The target is a ribosomal protein bS18 alanine N-acetyltransferase from a Deltaproteobacteria bacterium, possibly a single domain of the enzyme.

Target sequence: MRREDLLGVLDIERRSFAQPWSRAFFEKELATPFARLVVAVEEGRSGPAVVGYTCRWRVTDEVHVLNVAVHPERRGRGFGRLLLEGIVGEARSSRARVVYLEVRAGNVVARRLYRSLGFRELGIRRGYYGPGQDAIVMELRLGYW

Starting binder, an 85-residue miniprotein: QPLSKPEADHYLFRVHRILVRLRERVRSPRARKAIDKALKIIDKYIDEDGFEFDDDVYEDVVKDFPSDEALLELIEFVYELIKKR

Co-folded model of the target and the binder:
Amino acid sequence: MRREDLLGVLDIERRSFAQPWSRAFFEKELATPFARLVVAVEEGRSGPAVVGYTCRWRVTDEVHVLNVAVHPERRGRGFGRLLLEGIVGEARSSRARVVYLEVRAGNVVARRLYRSLGFRELGIRRGYYGPGQDAIVMELRLGYW
Amino acid sequence: QPLSKPEADHYLFRVHRILVRLRERVRSPRARKAIDKALKIIDKYIDEDGFEFDDDVYEDVVKDFPSDEALLELIEFVYELIKKR
């Protein structure tokens, strides 16, 4: 991801989340050596457009997915799966032991996608997103190392 | 530009989870104790207002902390987030 993609990422973030991350947050992540911000781009009439992004950290032998988002008008076209497959592929090629993510318990679509890629539900963090807003922690184990 | 409170909390929740898992795998008693100190600090920051962070406590945590570069950067940033409160 490059700084010029940031406007598209911010647009998706603001459309996707009740408490969107700021430009300052994404700029910090761009400057962070262990962070990976990756965009999905689609060619349009006015040139390439950002249609989705991910943010993840590599810390020790673990990959932690911070965010996966697809532009609301581009959902249902496989971009979420494409982004997730990119994360898993990078984790395997860099010999990570595991990928972790969190998802709102009510986000059935995302949970189904993650399970289809081999993620297992590890546990619940009650109230993680606020009162009555639980997170499901999911894990994909990658190797024997 | 400083992070908002919700952004800082999201960052600290992720660091907290990383540390909990690392604690289970670290064999050194000194490193485990350093991780425990960091977890207590993060918990207080998330749950309480008016928490004061002593520079001596930070130095104590860092000197015994596992030597992974990403972990050290994360702990340094945690310190900066908490110190500014």
């Amino acid at each position: 991801m490059r700084r010029e993609d940031l406007l598209g990422v911010l647009d998706i973030e603001r459309r996707s989340f009740a408490q969107p991350w700021s430009r300052a947050f994404f700029e910090k992540e761009l400057a962070t050596p262990f962070a990976r911000l990756v965009v999905a781009v689609e060619e349009g009439r006015s040139g390439p457009a950002v249609v989705g992004y991910t943010c993840r950290w590599r810390v020790t032998d673990e990959v932690h997915v911070l965010n996966v988002a697809v532009h609301p008008e581009r959902r249902g076209r496989g971009f979420g799966r494409l982004l997730l497959e990119g994360i898993v592929g990078e984790a395997r090629s860099s010999r990570a032991r595991v990928v972790y993510l969190e998802v709102r318990a009510g986000n059935v679509v995302a949970r189904r996608l993650y399970r289809s890629l081999g993620f297992r539900e590890l546990g619940i963090r009650r109230g993680y997103y606020g009162p009555g807003q639980d997170a499901i922690v999911m894990e994909l184990r990658l190797g024997y190392w | 530009q400083p992070l908002s409170k919700p952004e800082a909390d999201h960052y600290l929740f992720r660091v907290h989870r990383i540390l909990v898992r690392l604690r289970e795998r670290v064999r050194s008693p000194r490193a485990r104790k350093a991780i425990d100190k960091a977890l207590k600090i993060i918990d207080k920051y998330i749950d309480e207002d008016g928490f004061e962070f002593d520079d001596d406590v930070y130095e104590d945590v860092v000197k015994d902390f596992p030597s992974d570069e990403a972990l050290l950067e994360l702990i340094e940033f945690v310190y900066e987030l908490i110190k500014k409160r």

The target site combines a helical stretch bearing Phe25 and Lys28, strands bearing Trp57, Leu66, Glu102 and Arg125, and the surrounding loops. The binder meets it mainly with helices 1 and 4. Nothing here has been measured; all structures and effects are computed predictions. Each variant mutates the binder and is compared with the baseline, the best design so far.

The first variant is Pro6Ser/Asp68Glu, and the predicted verdict is a large loss. Binder Pro6 has no stable contact, and loop residue Asp68 only grazes target Thr60. The variant cannot be placed reliably on the target, a result these sparse contacts do not explain.

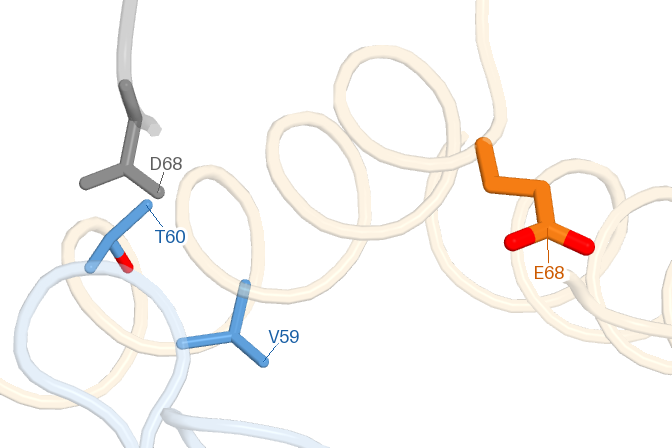
Asp68Glu near target Val59 and Thr60, overlaid on the earlier pose, with the old side chain gray, the new one orange and target residues blue. Each close-up shows one of several predicted models, with close polar atoms joined by dashes; the text follows the consensus of the predictions, so the two can differ.

According to the model, Arg21Leu/Leu74Met severely impairs recognition. In the baseline, binder Arg21 rests on target Tyr100, and Leu74 sits against target Phe34, Trp57 and Val59. No dependable pose emerges. The shorter leucine or the more flexible methionine may fit poorly, but their effects cannot be separated.

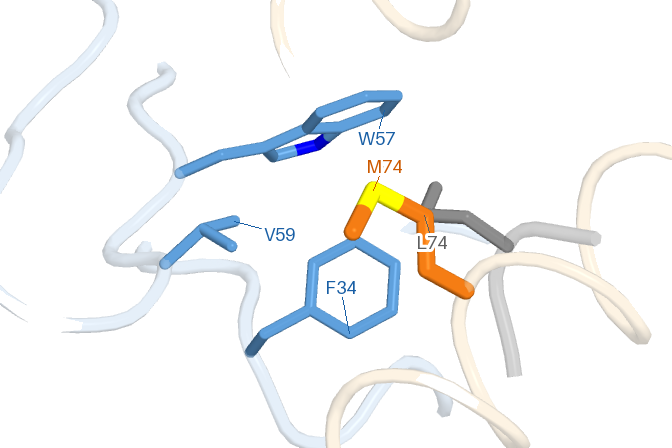
Leu74Met with target Phe34, Trp57 and Val59.

For His10Phe/Tyr11Leu, the likely result is a gain in affinity. Binder His10 hardly reaches target Trp21, whereas phenylalanine packs against Trp21, Phe25 and Leu66. Binder position 11 keeps target Trp57 and exchanges Lys28 for Phe25. Together the nonpolar side chains appear to cover this hydrophobic patch better, and the variant becomes the baseline.

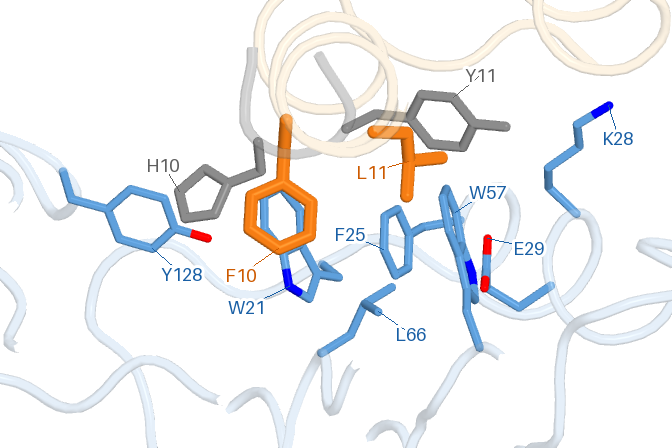
His10Phe/Tyr11Leu with target Trp21, Phe25, Lys28, Glu29, Trp57, Leu66 and Tyr128.

Glu7Asp/Phe77His pushes predicted binding sharply downward. Binder Glu7 hydrogen-bonds to both the side chain and backbone of target Ser22, while Phe77 lies among target Lys28, Thr32, Phe34 and Trp57. With a shorter acid and a more polar ring, the binding mode becomes uncertain. Either change could be responsible.

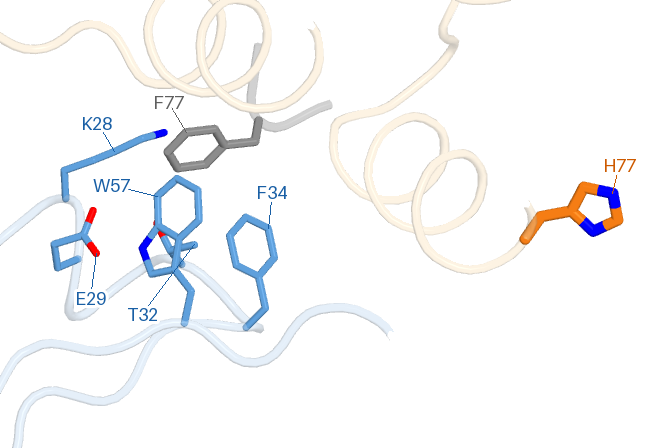
Phe77His overlaid on the earlier pose, with target Lys28, Glu29, Thr32, Phe34 and Trp57.

The computed verdict on Glu80Asp/Leu81Arg is a large loss. Binder position 80 gives up a glancing contact with target Lys28. Arginine at 81 still packs against that lysine, as leucine does, but brings a positive charge beside it. Repulsion is a plausible cause, and binder Phe77 also loses touch with Lys28.

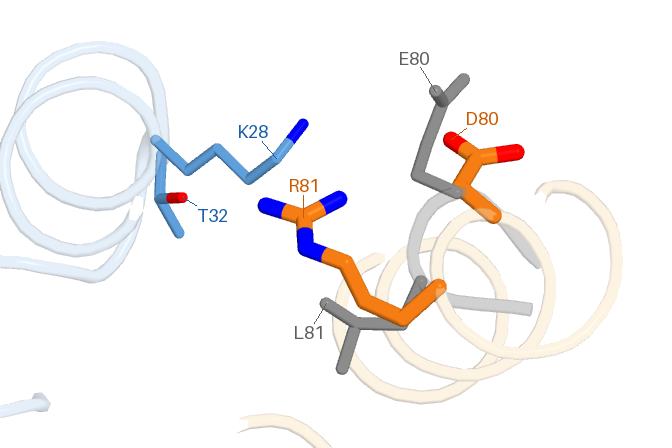
Glu80Asp/Leu81Arg with target Lys28 and Thr32.

In the model, Glu7Ile/Arg14Trp greatly weakens recognition, leaving no credible pose. Binder Arg14 lies along target Trp57, His64 and Leu66 and forms a salt bridge with Glu102. Tryptophan cannot supply that charge, and isoleucine cannot replace the binder's side-chain hydrogen bonds to target Ser22. Losing both polar anchors probably matters.

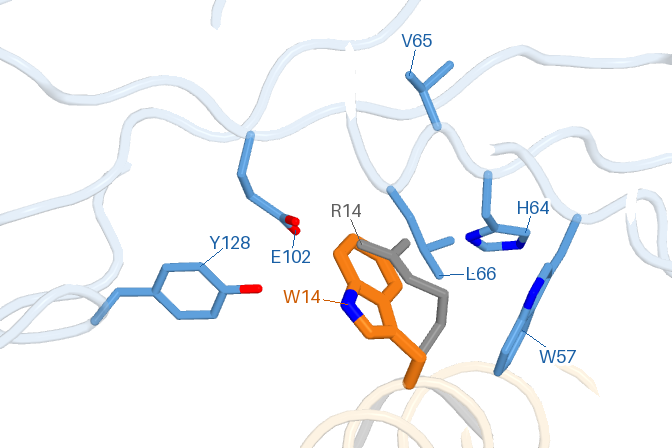
Arg14Trp with target Trp57, His64, Val65, Leu66, Glu102 and Tyr128.

Phe10Leu/Leu81Phe probably costs a great deal of affinity. Leucine at binder position 10 keeps target Trp21 but no longer reaches Phe25 or Leu66, and phenylalanine at 81 only brushes target Lys28. Both positions remain hydrophobic, which suggests that shape matters as well.

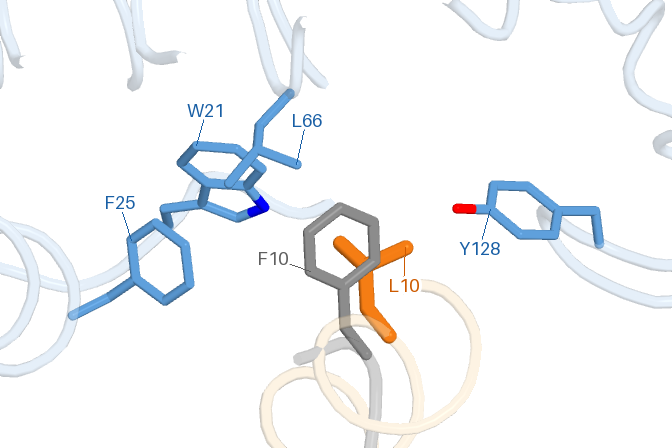
Phe10Leu with target Trp21, Phe25, Leu66 and Tyr128.

Leu3Ala/Phe77Leu drives modelled binding far down. Binder Leu3 covers target Ala24, Phe25 and Lys28, but alanine retains just a trace of contact with Lys28. Leucine at 77 keeps target Trp57 and loses Lys28, Thr32 and Phe34. The smaller side chains seem to leave both patches underfilled.

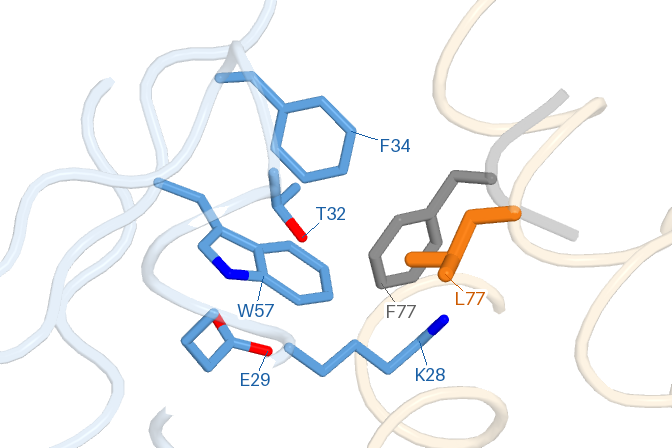
Phe77Leu with target Lys28, Glu29, Thr32, Phe34 and Trp57.

For Ser4Thr/Glu7Asp/Glu73Leu, the predicted verdict is a heavy loss. Binder position 4 makes no lasting contact either way, and leucine at 73 adds target Pro33 to the existing Phe34 contact. Aspartate at 7 still bonds to the side chain of target Ser22 but misses its backbone. That shorter reach may contribute, although several packing contacts elsewhere also disappear.

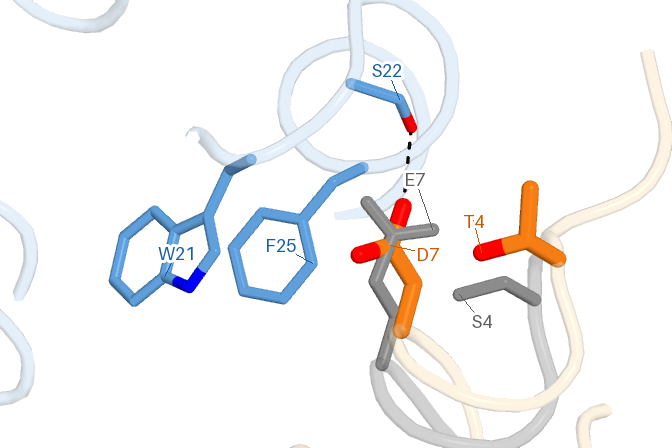
Ser4Thr/Glu7Asp with target Trp21, Ser22 and Phe25.

By the model's account, Glu7Lys/Arg17Lys strongly impairs recognition. Lysine at binder position 7 abandons target Ser22 and Phe25 for the backbone of Pro20. Lysine at 17 loses the salt bridge to target Glu102 while remaining beside the like-charged Arg125. The pose shifts, and binder Phe10 leaves target Leu66, suggesting that the polar contacts help position helix 1.

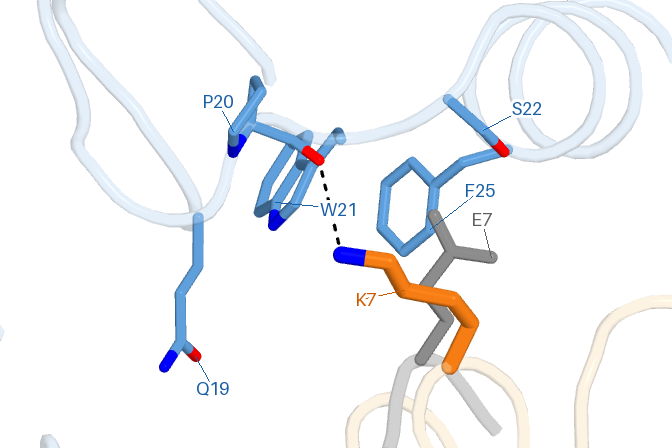
Glu7Lys with target Gln19, Pro20, Trp21, Ser22 and Phe25.

With Glu7Ile/Phe77His, the expectation is much lower affinity. Histidine at binder position 77 keeps most of the ring's packing, loses target Thr32 and gains a hydrogen bond to Glu29. Isoleucine at 7 touches target Trp21 instead of Ser22 and Phe25, and binder Leu3 loses its whole patch. The new bond apparently cannot offset a loosened N-terminal region.

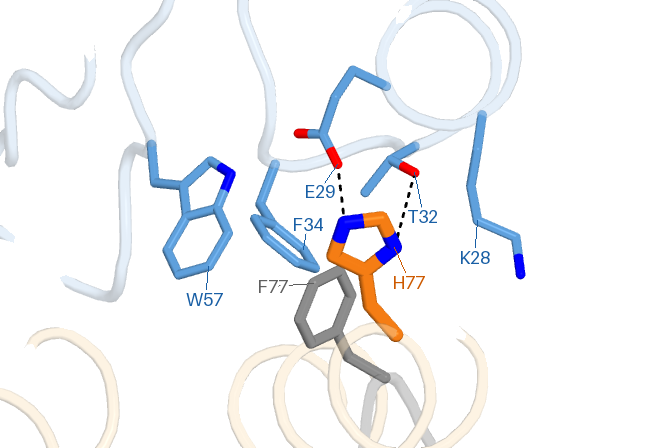
Phe77His with target Lys28, Glu29, Thr32, Phe34 and Trp57.

Leu3Pro/Leu11Phe sends predicted binding steeply downward, and no convincing complex forms. Both binder leucines pack against target Phe25 in the baseline, with Leu11 also meeting Trp57. Proline may constrain the N-terminal loop, or phenylalanine may crowd the neighboring rings.

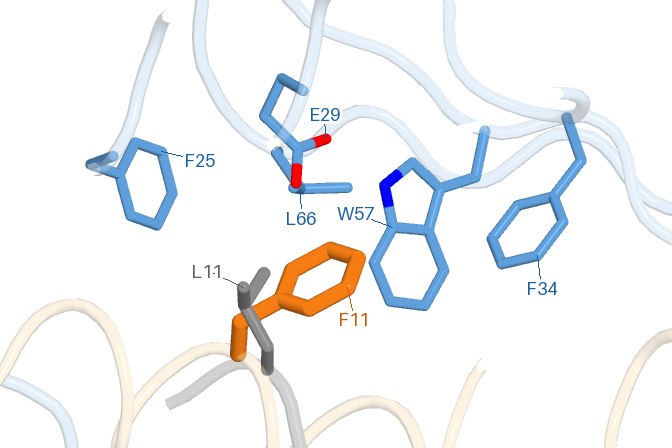
Leu11Phe overlaid on the earlier pose, with target Phe25, Glu29, Phe34, Trp57 and Leu66.

The computed verdict on Pro6Ser/Arg14Lys/Ala70Gly is a gain. Lysine at binder position 14 loses target His64 but preserves the Glu102 salt bridge and the packing on Trp57 and Leu66. It also hydrogen-bonds to the backbone of target Val65, a possible source of the improvement. Glycine at 70 gives up target Thr60, which binder Leu71 now contacts. Binder Ser6 stays clear of the target and is evidently tolerated in this combination. All three mutations enter the baseline.

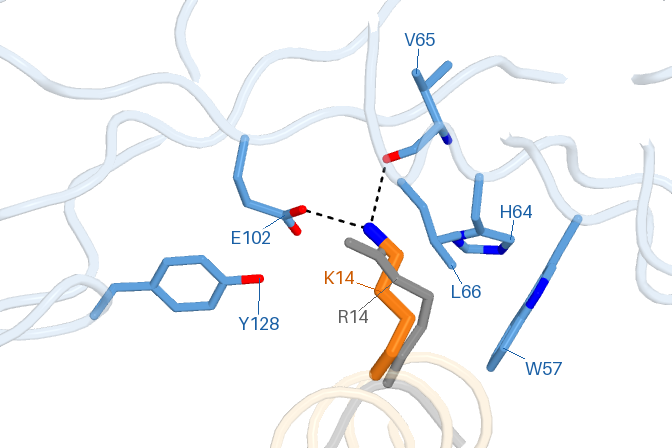
Arg14Lys with target Trp57, His64, Val65, Leu66, Glu102 and Tyr128.

The model indicates that Arg21Trp/Arg25Glu impairs recognition. Tryptophan at binder position 21 extends the packing from target Tyr100 to His64 and Val137. At 25, however, the charge reversal removes salt bridges to target Asp61 and Glu62 and places an acid beside Glu62. The electrostatic cost probably outweighs any benefit from the larger ring.

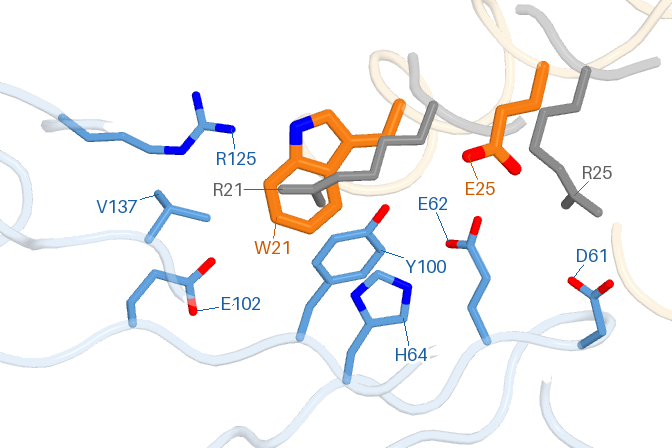
Arg21Trp/Arg25Glu with target Asp61, Glu62, His64, Tyr100, Glu102, Arg125 and Val137.

The likely effect of Phe10His/Leu71Gln is a loss of affinity. Glutamine at binder position 71 maintains the contact with target Thr60. Histidine at 10, like leucine earlier, keeps target Trp21 but loses Phe25 and Leu66, supporting the inference that this patch suits a full nonpolar ring.

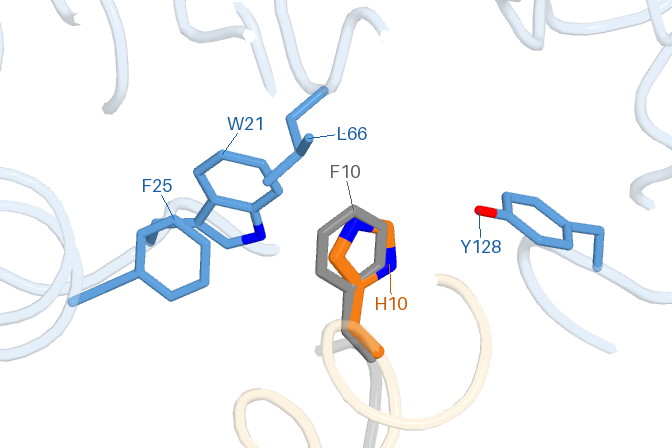
Phe10His with target Trp21, Phe25, Leu66 and Tyr128.

Arg17Asp/Asp56Ala moves predicted binding upward. Binder Arg17 pairs with target Glu102 and hydrogen-bonds to Tyr128, but lies near the positive Arg125. Aspartate gives up those bonds and forms a salt bridge with Arg125, despite the nearby Glu102. Since binder Lys14 already pairs with target Glu102, each of these target charges now has a partner, which may explain the gain. Binder position 56 has no persistent contact, though an indirect effect is possible. Both mutations are carried forward.

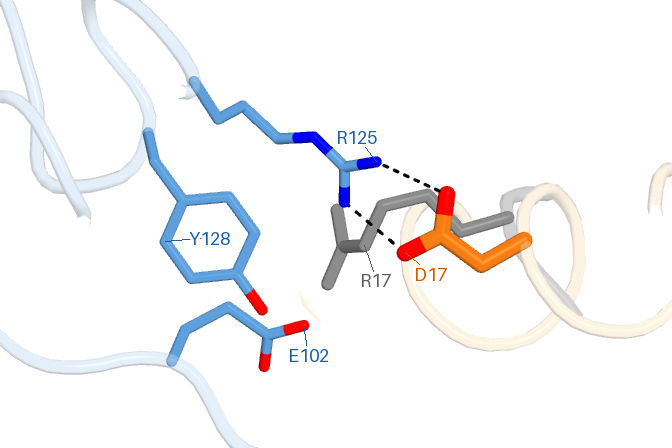
Arg17Asp with target Glu102, Arg125 and Tyr128.

For Glu7Asp/Val15Ala, the predicted verdict is a loss. Aspartate at binder position 7 again misses the backbone of target Ser22, and alanine at 15 scarcely reaches target Trp57, against which valine packs. Both side chains are probably too short, and the baseline stands.

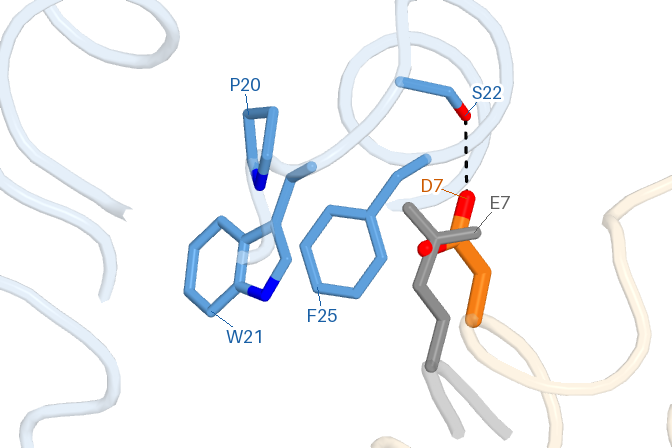
Glu7Asp with target Pro20, Trp21, Ser22 and Phe25.

The best design overall is therefore Pro6Ser/His10Phe/Tyr11Leu/Arg14Lys/Arg17Asp/Asp56Ala/Ala70Gly. It is predicted to bind far better than the starting design, with a confidently modelled interface.

Final sequence: QPLSKSEADFLLFKVHDILVRLRERVRSPRARKAIDKALKIIDKYIDEDGFEFDDAVYEDVVKDFPSDEGLLELIEFVYELIKKR

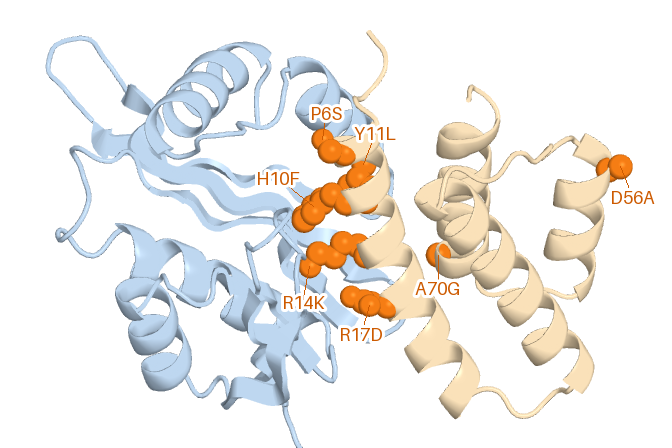
The final complex, with the target pale blue, the binder pale orange and side chains that differ from the start as orange spheres.

The predictions favor a well-filled hydrophobic center, although no variant isolates a single mutation. Binder Phe10 spans target Trp21, Phe25 and Leu66, while the aliphatic Leu3, Leu11, Val15 and Ile18 cover the surface from target Ala24 and Phe25 to Trp57 and Val59. On helix 4, binder Leu74 meets target Phe34 and Val59, and the ring of Phe77 fills the space among target Lys28, Thr32, Phe34 and Trp57.

Around this center, the predictions favor polar side chains of matching length and charge: glutamate at binder position 7 for target Ser22, lysine at 14 for target Glu102 and the Val65 backbone, aspartate at 17 for target Arg125, and arginine at 25 for target Asp61. They argue against replacing binder Glu7, shrinking the hydrophobic side chains or substituting histidine for either phenylalanine, and against adding positive charge beside target Lys28 or negative charge beside target Glu62.